Editing a minibinder against a bacterial DUF6484 domain-containing protein

Target sequence: MQTTQIENNDTQISQKIEGVVIGLLLSINNDGSPLVAFPRNPDEAAIPARSTVAMQSKDVGCEVALMFEGGDSRMPLIIGKIQQVVTEKNAQDESANAELDGESIVLSARQNITLKCGKASITLTKSGKVILRGAYVLSRSSGVNRIKGGSVQIN

Starting binder: SPEVDYEESLPLESDGDSKDKYSVRVRLDEKTGTAYVKIYKNGKLIEEFSEKSKSPEDFKHLPRVLRILKNELRVTLRQFRRILRRFFRQ

Backbone model:
């Protein structure tokens, strides 16, 4: 812990930051260096960071795990990207396969969903069709196996 | 208006070779922790929404981030949406 009442040495300029801090990637400089913001930064500017992982422009806006070299707030080091659990509606609108809370899985798409393996498939369409296709289809239950519709056509 | 806590307008970078000009206007209401966002394409309003912050601590950081994005760093619309998402509820 450094005191602020002594201005004689560079080690007295800022408080040390220990441990992992969650920051935000704001930009990638032209030289490739990532620029980060974090709450414990005394400056109002984005700070260039070194990184143990590749940082690309597609990563702008993501949270990053930071440590600080020598505890110096001017020396952020990115040690990882914070992975996002896909829970945004926008992400699910793009036919993403997502898990919700671990109790159930809901798959959603605006046009269709297709599960396919070779010649076998199950397709759900926007119009409400459920289409099963395969060289062999088996429906089996230990209890009732029920088929209901306005009409049922066989052959 | 005397009750506007913070308002900022910032231009955005073009995405790829597009010549469309995008900009945003953000108004923050610190009492409610709500951001009001308007997105413009070539001067025309194309999107308007509000979002409540994930936490008060994150919300206090948002004006600093917006000033950086206005004055020092330019981002695309896609990047701007991603940055804002950090501060809002899912």
């Amino acid at each position: 812990m450094q005191t602020t009442q002594i201005e004689n040495n560079d080690t007295q300029i800022s408080q040390k930051i220990e441990g992992v801090v969650i920051g935000l990637l704001l930009s990638i400089n032209n030289d490739g260096s990532p620029l980060v913001a974090f709450p414990r930064n005394p400056d109002e500017a984005a700070i260039p960071a070194r990184s143990t992982v590749a940082m690309q422009s597609k990563d702008v806006g993501c949270e990053v795990a930071l440590m600080f070299e020598g505890g110096d707030s001017r020396m952020p080091l990115i040690i990882g990207k914070i992975q996002q659990v896909v829970t945004e509606k926008n992400a699910q609108d793009e036919s993403a396969n997502a898990e919700l809370d671990g109790e159930s899985i809901v798959l959603s798409a605006r046009q269709n969903i297709t599960l396919k393996c070779g010649k076998a498939s199950i397709t759900l369409t926007k119009s409400g069709k459920v289409i099963l296709r395969g060289a062999y289809v088996l429906s089996r239950s230990s209890g009732v196996n029920r088929i209901k519709g306005g009409s049922v056509q066989i052959n | 208006s005397p009750e506007v806590d913070y308002e900022e307008s910032l231009p955005l970078e073009s995405d790829g070779d597009s010549k469309d000009k995008y900009s945003v206007r953000v108004r923050l209401d610190e009492k409610t922790g709500t951001a009001y966002v308007k997105i413009y394409k070539n001067g025309k309003l194309i999107e308007e929404f509000s979002e409540k912050s994930k936490s008060p601590e994150d919300f206090k950081h948002l004006p600093r981030v917006l000033r950086i994005l206005k004055n020092e760093l330019r981002v695309t619309l896609r990047q701007f949406r991603r940055i804002l998402r950090r501060f809002f509820r899912q």

All structures and binding effects described here, however plausible, were predicted rather than measured.

1. The binder edit Val4→Leu left computed binding about level with the baseline, the best design so far. Val4 lay in a loop without lasting target contact, and the mutant could not be placed reliably. The starting binder was kept.

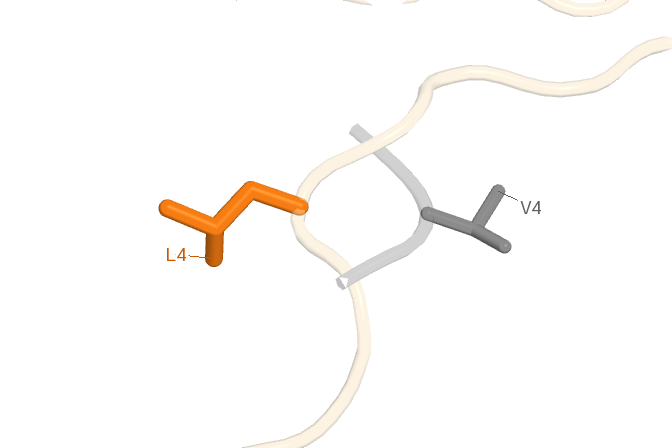
Val4→Leu in overlay, with the old side chain gray and the new orange; target residues, blue in these close-ups, are too distant to appear. These views use one predicted model apiece and draw its polar contacts as dashes; the text follows the consensus of the predictions, so the two can differ.

2. With Ile68→Leu, Arg82→Asn and Arg89→Glu, computed binding went down. In helix 1, Ile68 had rested against target Leu26, Ala45 and Ala46; in helix 2, Arg82 had hydrogen-bonded to the target backbone at Lys58 and Val60. Loop residue Arg89 had no regular partner. The mutant's pose was uncertain, and no single edit could be blamed.

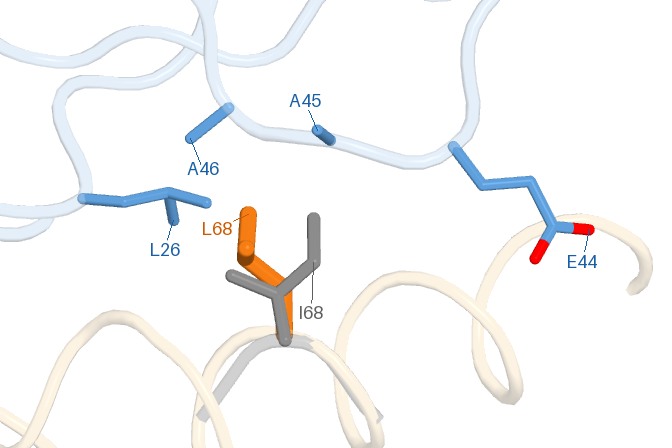
Ile68→Leu in overlay, with target Leu26, Glu44, Ala45 and Ala46.

3. Glu72→Leu lowered computed binding. The helix 1 glutamate had touched target Ala45, and no dependable pose emerged with leucine. This spot may prefer a polar group, despite the nonpolar neighbor.

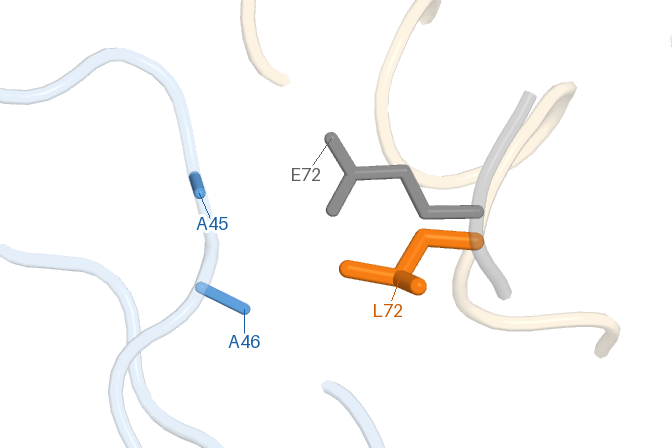
Glu72→Leu in overlay, with target Ala45 and Ala46.

4. Computed binding went up with Leu73→Val, which became the baseline. In this loop, leucine had reached target Leu26, Ser27 and Leu35, whereas valine met only Ser27. Lost contacts do not explain a gain, though a smaller side chain may have let the binder settle more comfortably.

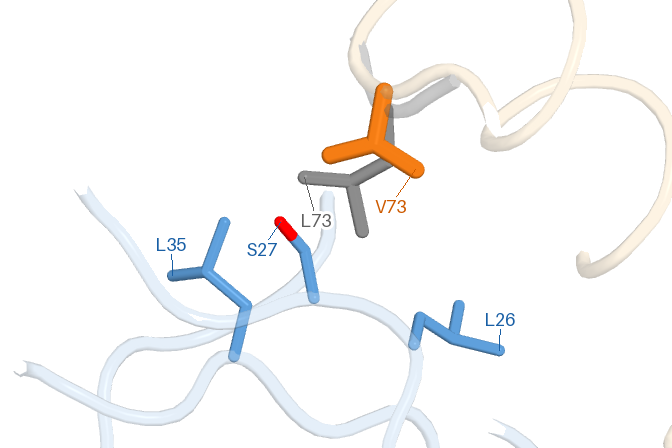
Leu73→Val in overlay, with target Leu26, Ser27 and Leu35.

5. His61→Tyr raised computed binding and was carried forward. The helix 1 histidine had lain against target Ala37, Phe38 and Pro39. Tyrosine stayed against the latter two and hydrogen-bonded to the backbone of Ala37 and Phe38. Its hydroxyl-tipped ring probably suited a nonpolar patch edged by exposed backbone.

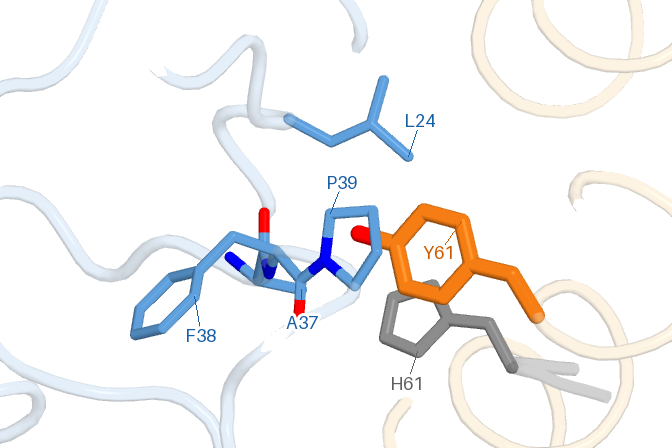
His61→Tyr, with target Leu24, Ala37, Phe38 and Pro39.

6. The mutant combining Arg67→Met and Arg82→Gln went down in computed binding. Methionine gave up the helix 1 salt bridge to target Glu44. Gln82 still touched target Gly61 and Cys62 but lacked arginine's backbone hydrogen bonds, and binder Arg85 lost its salt bridge to target Glu94. Any of these losses could have contributed.

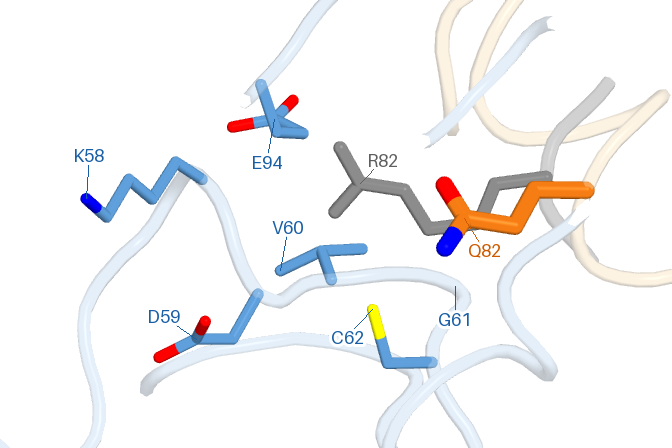
Arg82→Gln, with target Lys58, Val60, Gly61, Cys62 and Glu94.

7. Arg67→Ile with Arg82→Tyr also sent computed binding down. Ile67 only grazed target Glu44. Tyr82 covered target Val60, Gly61 and Cys62 without the backbone hydrogen bonds, and the Arg85 salt bridge was again absent. Added surface contact apparently did not replace the arginines' polar interactions.

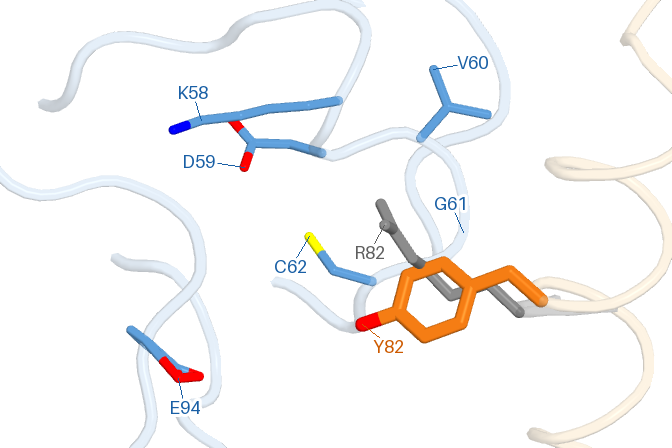
Arg82→Tyr, with target Lys58, Val60, Gly61, Cys62 and Glu94.

8. Together, Glu72→Leu, Val73→Ile and Arg82→Glu reduced computed binding. Leu72 kept contact with target Ala45 but dropped a hydrogen bond that the baseline's glutamate made to the Ala46 backbone. Ile73 spread onto target Leu26, Leu35 and Ala46, while Glu82 merely brushed target Val60 and Gly61; carboxylates cannot donate hydrogen bonds as arginine does. Binder Tyr61 also lost its bond to target Ala37. The polar losses may have outweighed the extra packing.

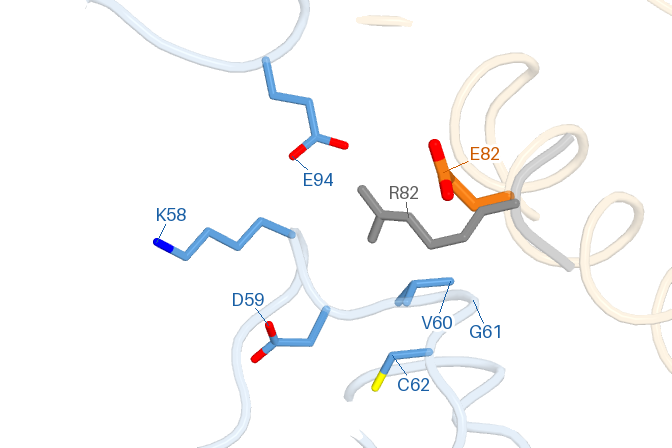
Arg82→Glu, with target Lys58, Val60, Gly61 and Cys62.

9. Computed binding went down sharply with Tyr61→Lys, Arg82→Ala and Gln90→Asn. The terminal Gln90 had scarcely reached target Lys89, so removing both the ring at 61 and the hydrogen-bonding arginine at 82 was the likelier cause. The mutant's placement was too uncertain to assign new contacts.

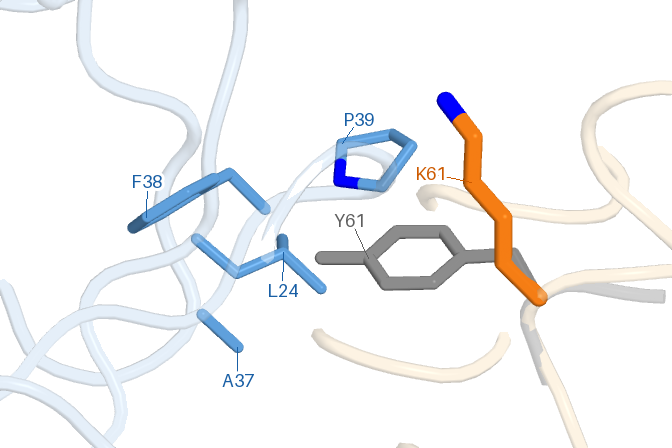
Tyr61→Lys in overlay, with target Leu24, Ala37, Phe38 and Pro39.

10. Ser50→Met and Glu72→Asn brought computed binding up, and both entered the baseline. Strand position 50 had no consistent target contact either way. Asn72 preserved the contact with target Ala45 and the bond to the Ala46 backbone. Binder Leu69 now met target Leu26, while the Arg85 salt bridge lapsed. Removing a negative charge near target Glu44 may have helped, but neither edit was tested alone.

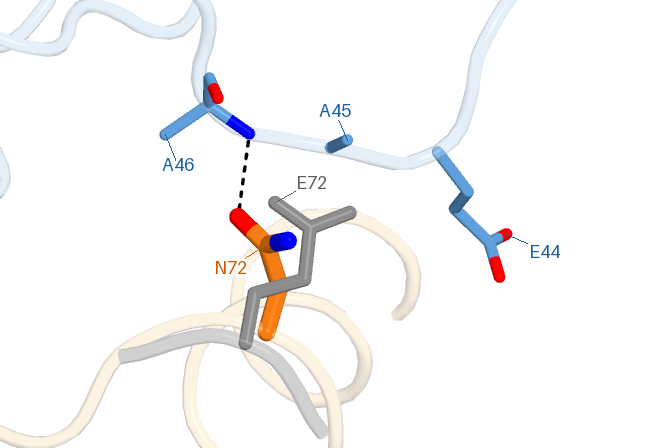
Glu72→Asn, with target Glu44, Ala45 and Ala46.

11. Ile68→Phe, Val73→Tyr and Gln79→His drove computed binding far down. Ile68 had fitted against target Leu26 and the Glu44–Ala46 loop, Val73 against target Ser27, and Gln79, in helix 2, against target Val60. The rings may have crowded these sites, though without a trustworthy pose this remained conjecture.

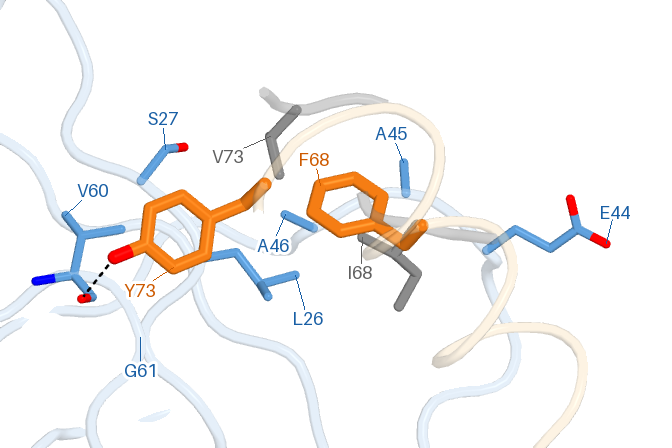
Ile68→Phe and Val73→Tyr, with target Leu26, Ser27, Glu44, Ala45, Ala46 and Val60.

12. Computed binding held roughly steady with Phe87→Trp, and phenylalanine was retained. Either ring leaned from helix 2 onto target Leu24, and the larger one found no new partner.

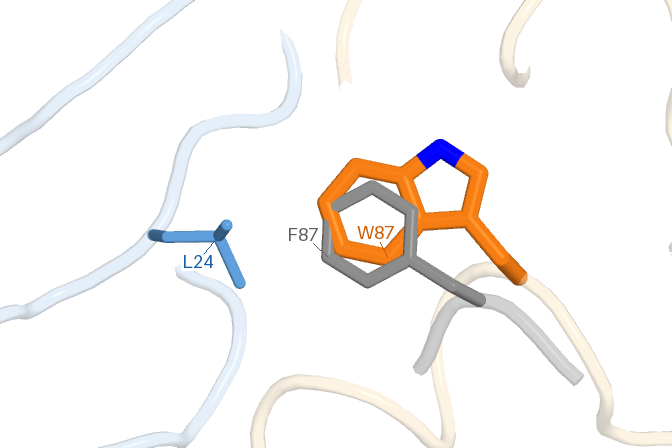
Phe87→Trp, with target Leu24.

13. After Leu69→Gln, computed binding went down steeply. The helix 1 leucine had touched target Leu26; glutamine made no lasting contact. Binder Val73 picked up Leu26, but Ile83 lost it, and Asn72 let go of target Ala45 and Ala46. Such widespread changes suggested that the hydrophobic leucine helped hold its neighbors in position.

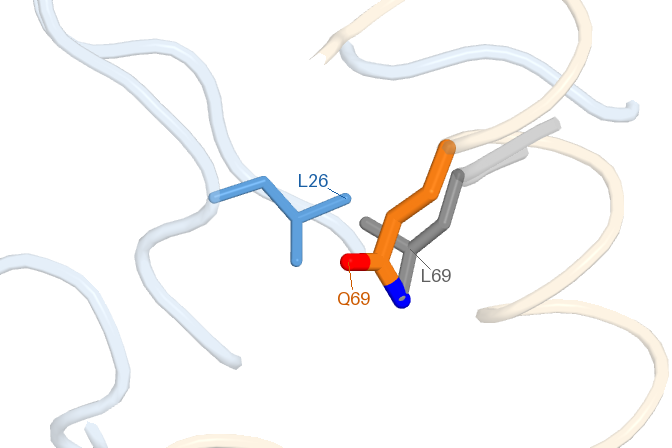
Leu69→Gln, with target Leu26.

14. The edits Pro63→Ala, Asn72→Gln and Gln79→Glu moved computed binding up and were all adopted. The longer Gln72 kept the backbone hydrogen bond and lay against both target Ala45 and Ala46. Glu79 touched target Val60 as before. Position 63 stayed off the interface, although alanine generally suits a helix better than proline. Binder Tyr61 gained contact with target Ala37, while binder Arg67 and Leu69 ceased resting on target Glu44 and Leu26, respectively. Credit could not be divided among the edits.

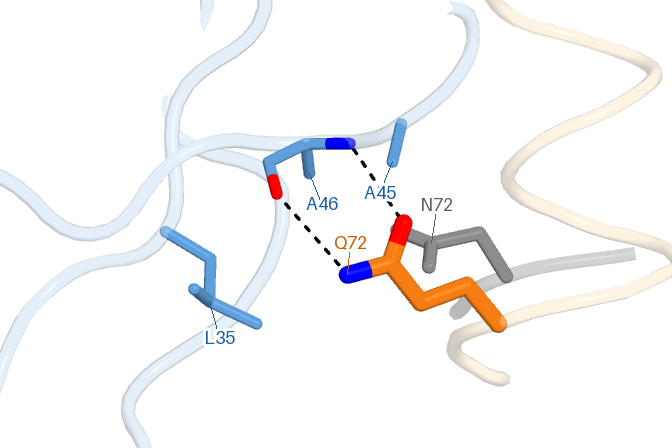
Asn72→Gln, with target Leu35, Ala45 and Ala46.

15. Tyr61→Gln took computed binding down. Tyrosine had spanned target Leu24, Ala37, Phe38 and Pro39 and bonded to the Ala37 backbone. Glutamine touched only Pro39, bonding to its backbone, and binder Gln72 lost target Ala45. A hydrogen bond without the ring's broad surface seemed insufficient.

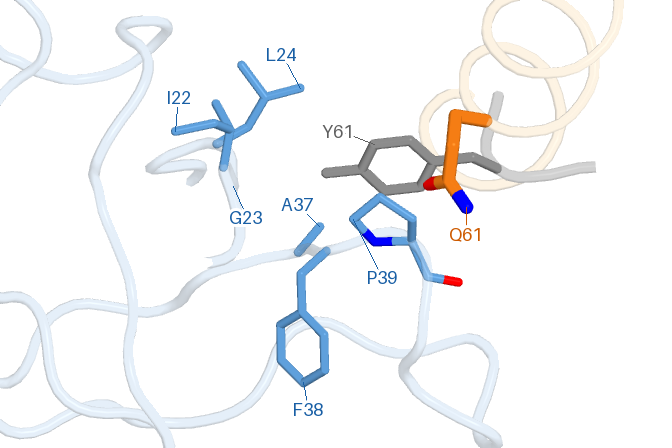
Tyr61→Gln, with target Leu24, Ala37, Phe38 and Pro39.

16. Computed binding fell with Tyr61→Phe and Gln72→Thr. Phenylalanine covered the same target patch but lacked the hydroxyl to bond to Ala37. The shorter Thr72 lost target Ala45 and Ala46, including the hydrogen bond, and only skimmed Glu44. Either loss, or both, could account for the drop.

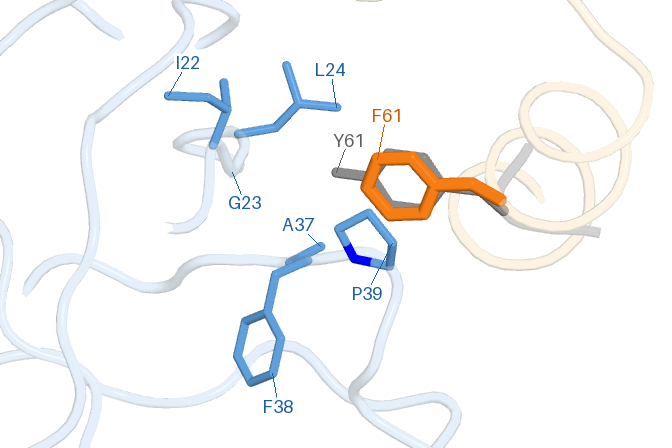
Tyr61→Phe, with target Leu24, Ala37, Phe38 and Pro39.

The best design overall was mutant 14, which carried Ser50→Met, His61→Tyr, Pro63→Ala, Glu72→Gln, Leu73→Val and Gln79→Glu. Its computed binding was far above that of the start, and its interface was predicted with confidence.

Final binder: SPEVDYEESLPLESDGDSKDKYSVRVRLDEKTGTAYVKIYKNGKLIEEFMEKSKSPEDFKYLARVLRILKNQVRVTLREFRRILRRFFRQ

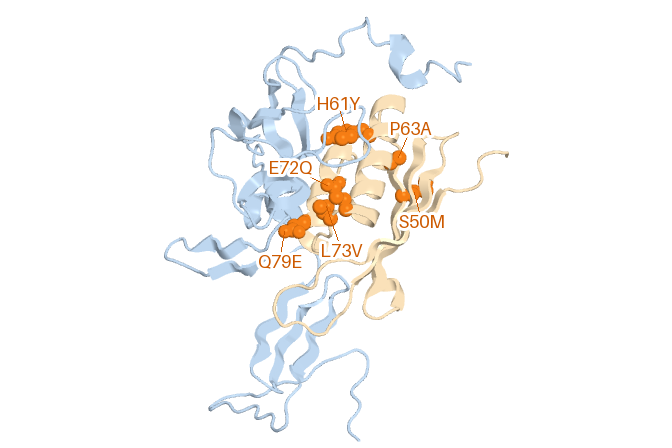
The final complex, with the target pale blue, the binder pale orange and side chains that differ from the start as orange spheres.

Against this target, the predictions favor nonpolar packing combined with hydrogen bonds to exposed backbone. In the binder's helix 1, they favor tyrosine at 61 for target Leu24 and Ala37–Pro39, isoleucine at 68 for target Leu26, Ala45 and Ala46, a supporting leucine at 69, and an amide at 72 that reaches the target's Ala46 backbone. A compact valine suits loop position 73. In helix 2, they favor Arg82 for the target backbone at Lys58 and Val60, although it was only ever replaced alongside other edits, and accept either phenylalanine or tryptophan at 87 against target Leu24.

Binder Arg64, Arg85 and Arg86 formed salt bridges with target Glu44, Glu94 and Glu63, respectively, and binder Ile83 touched target Leu26 and Gly61, but none was edited. The predictions argue against glutamine at 61 or 69 and leucine at 72. Less certainly, because the edits came in groups, they discourage rings at 68 and 73 and the removal of Arg67 or Arg82.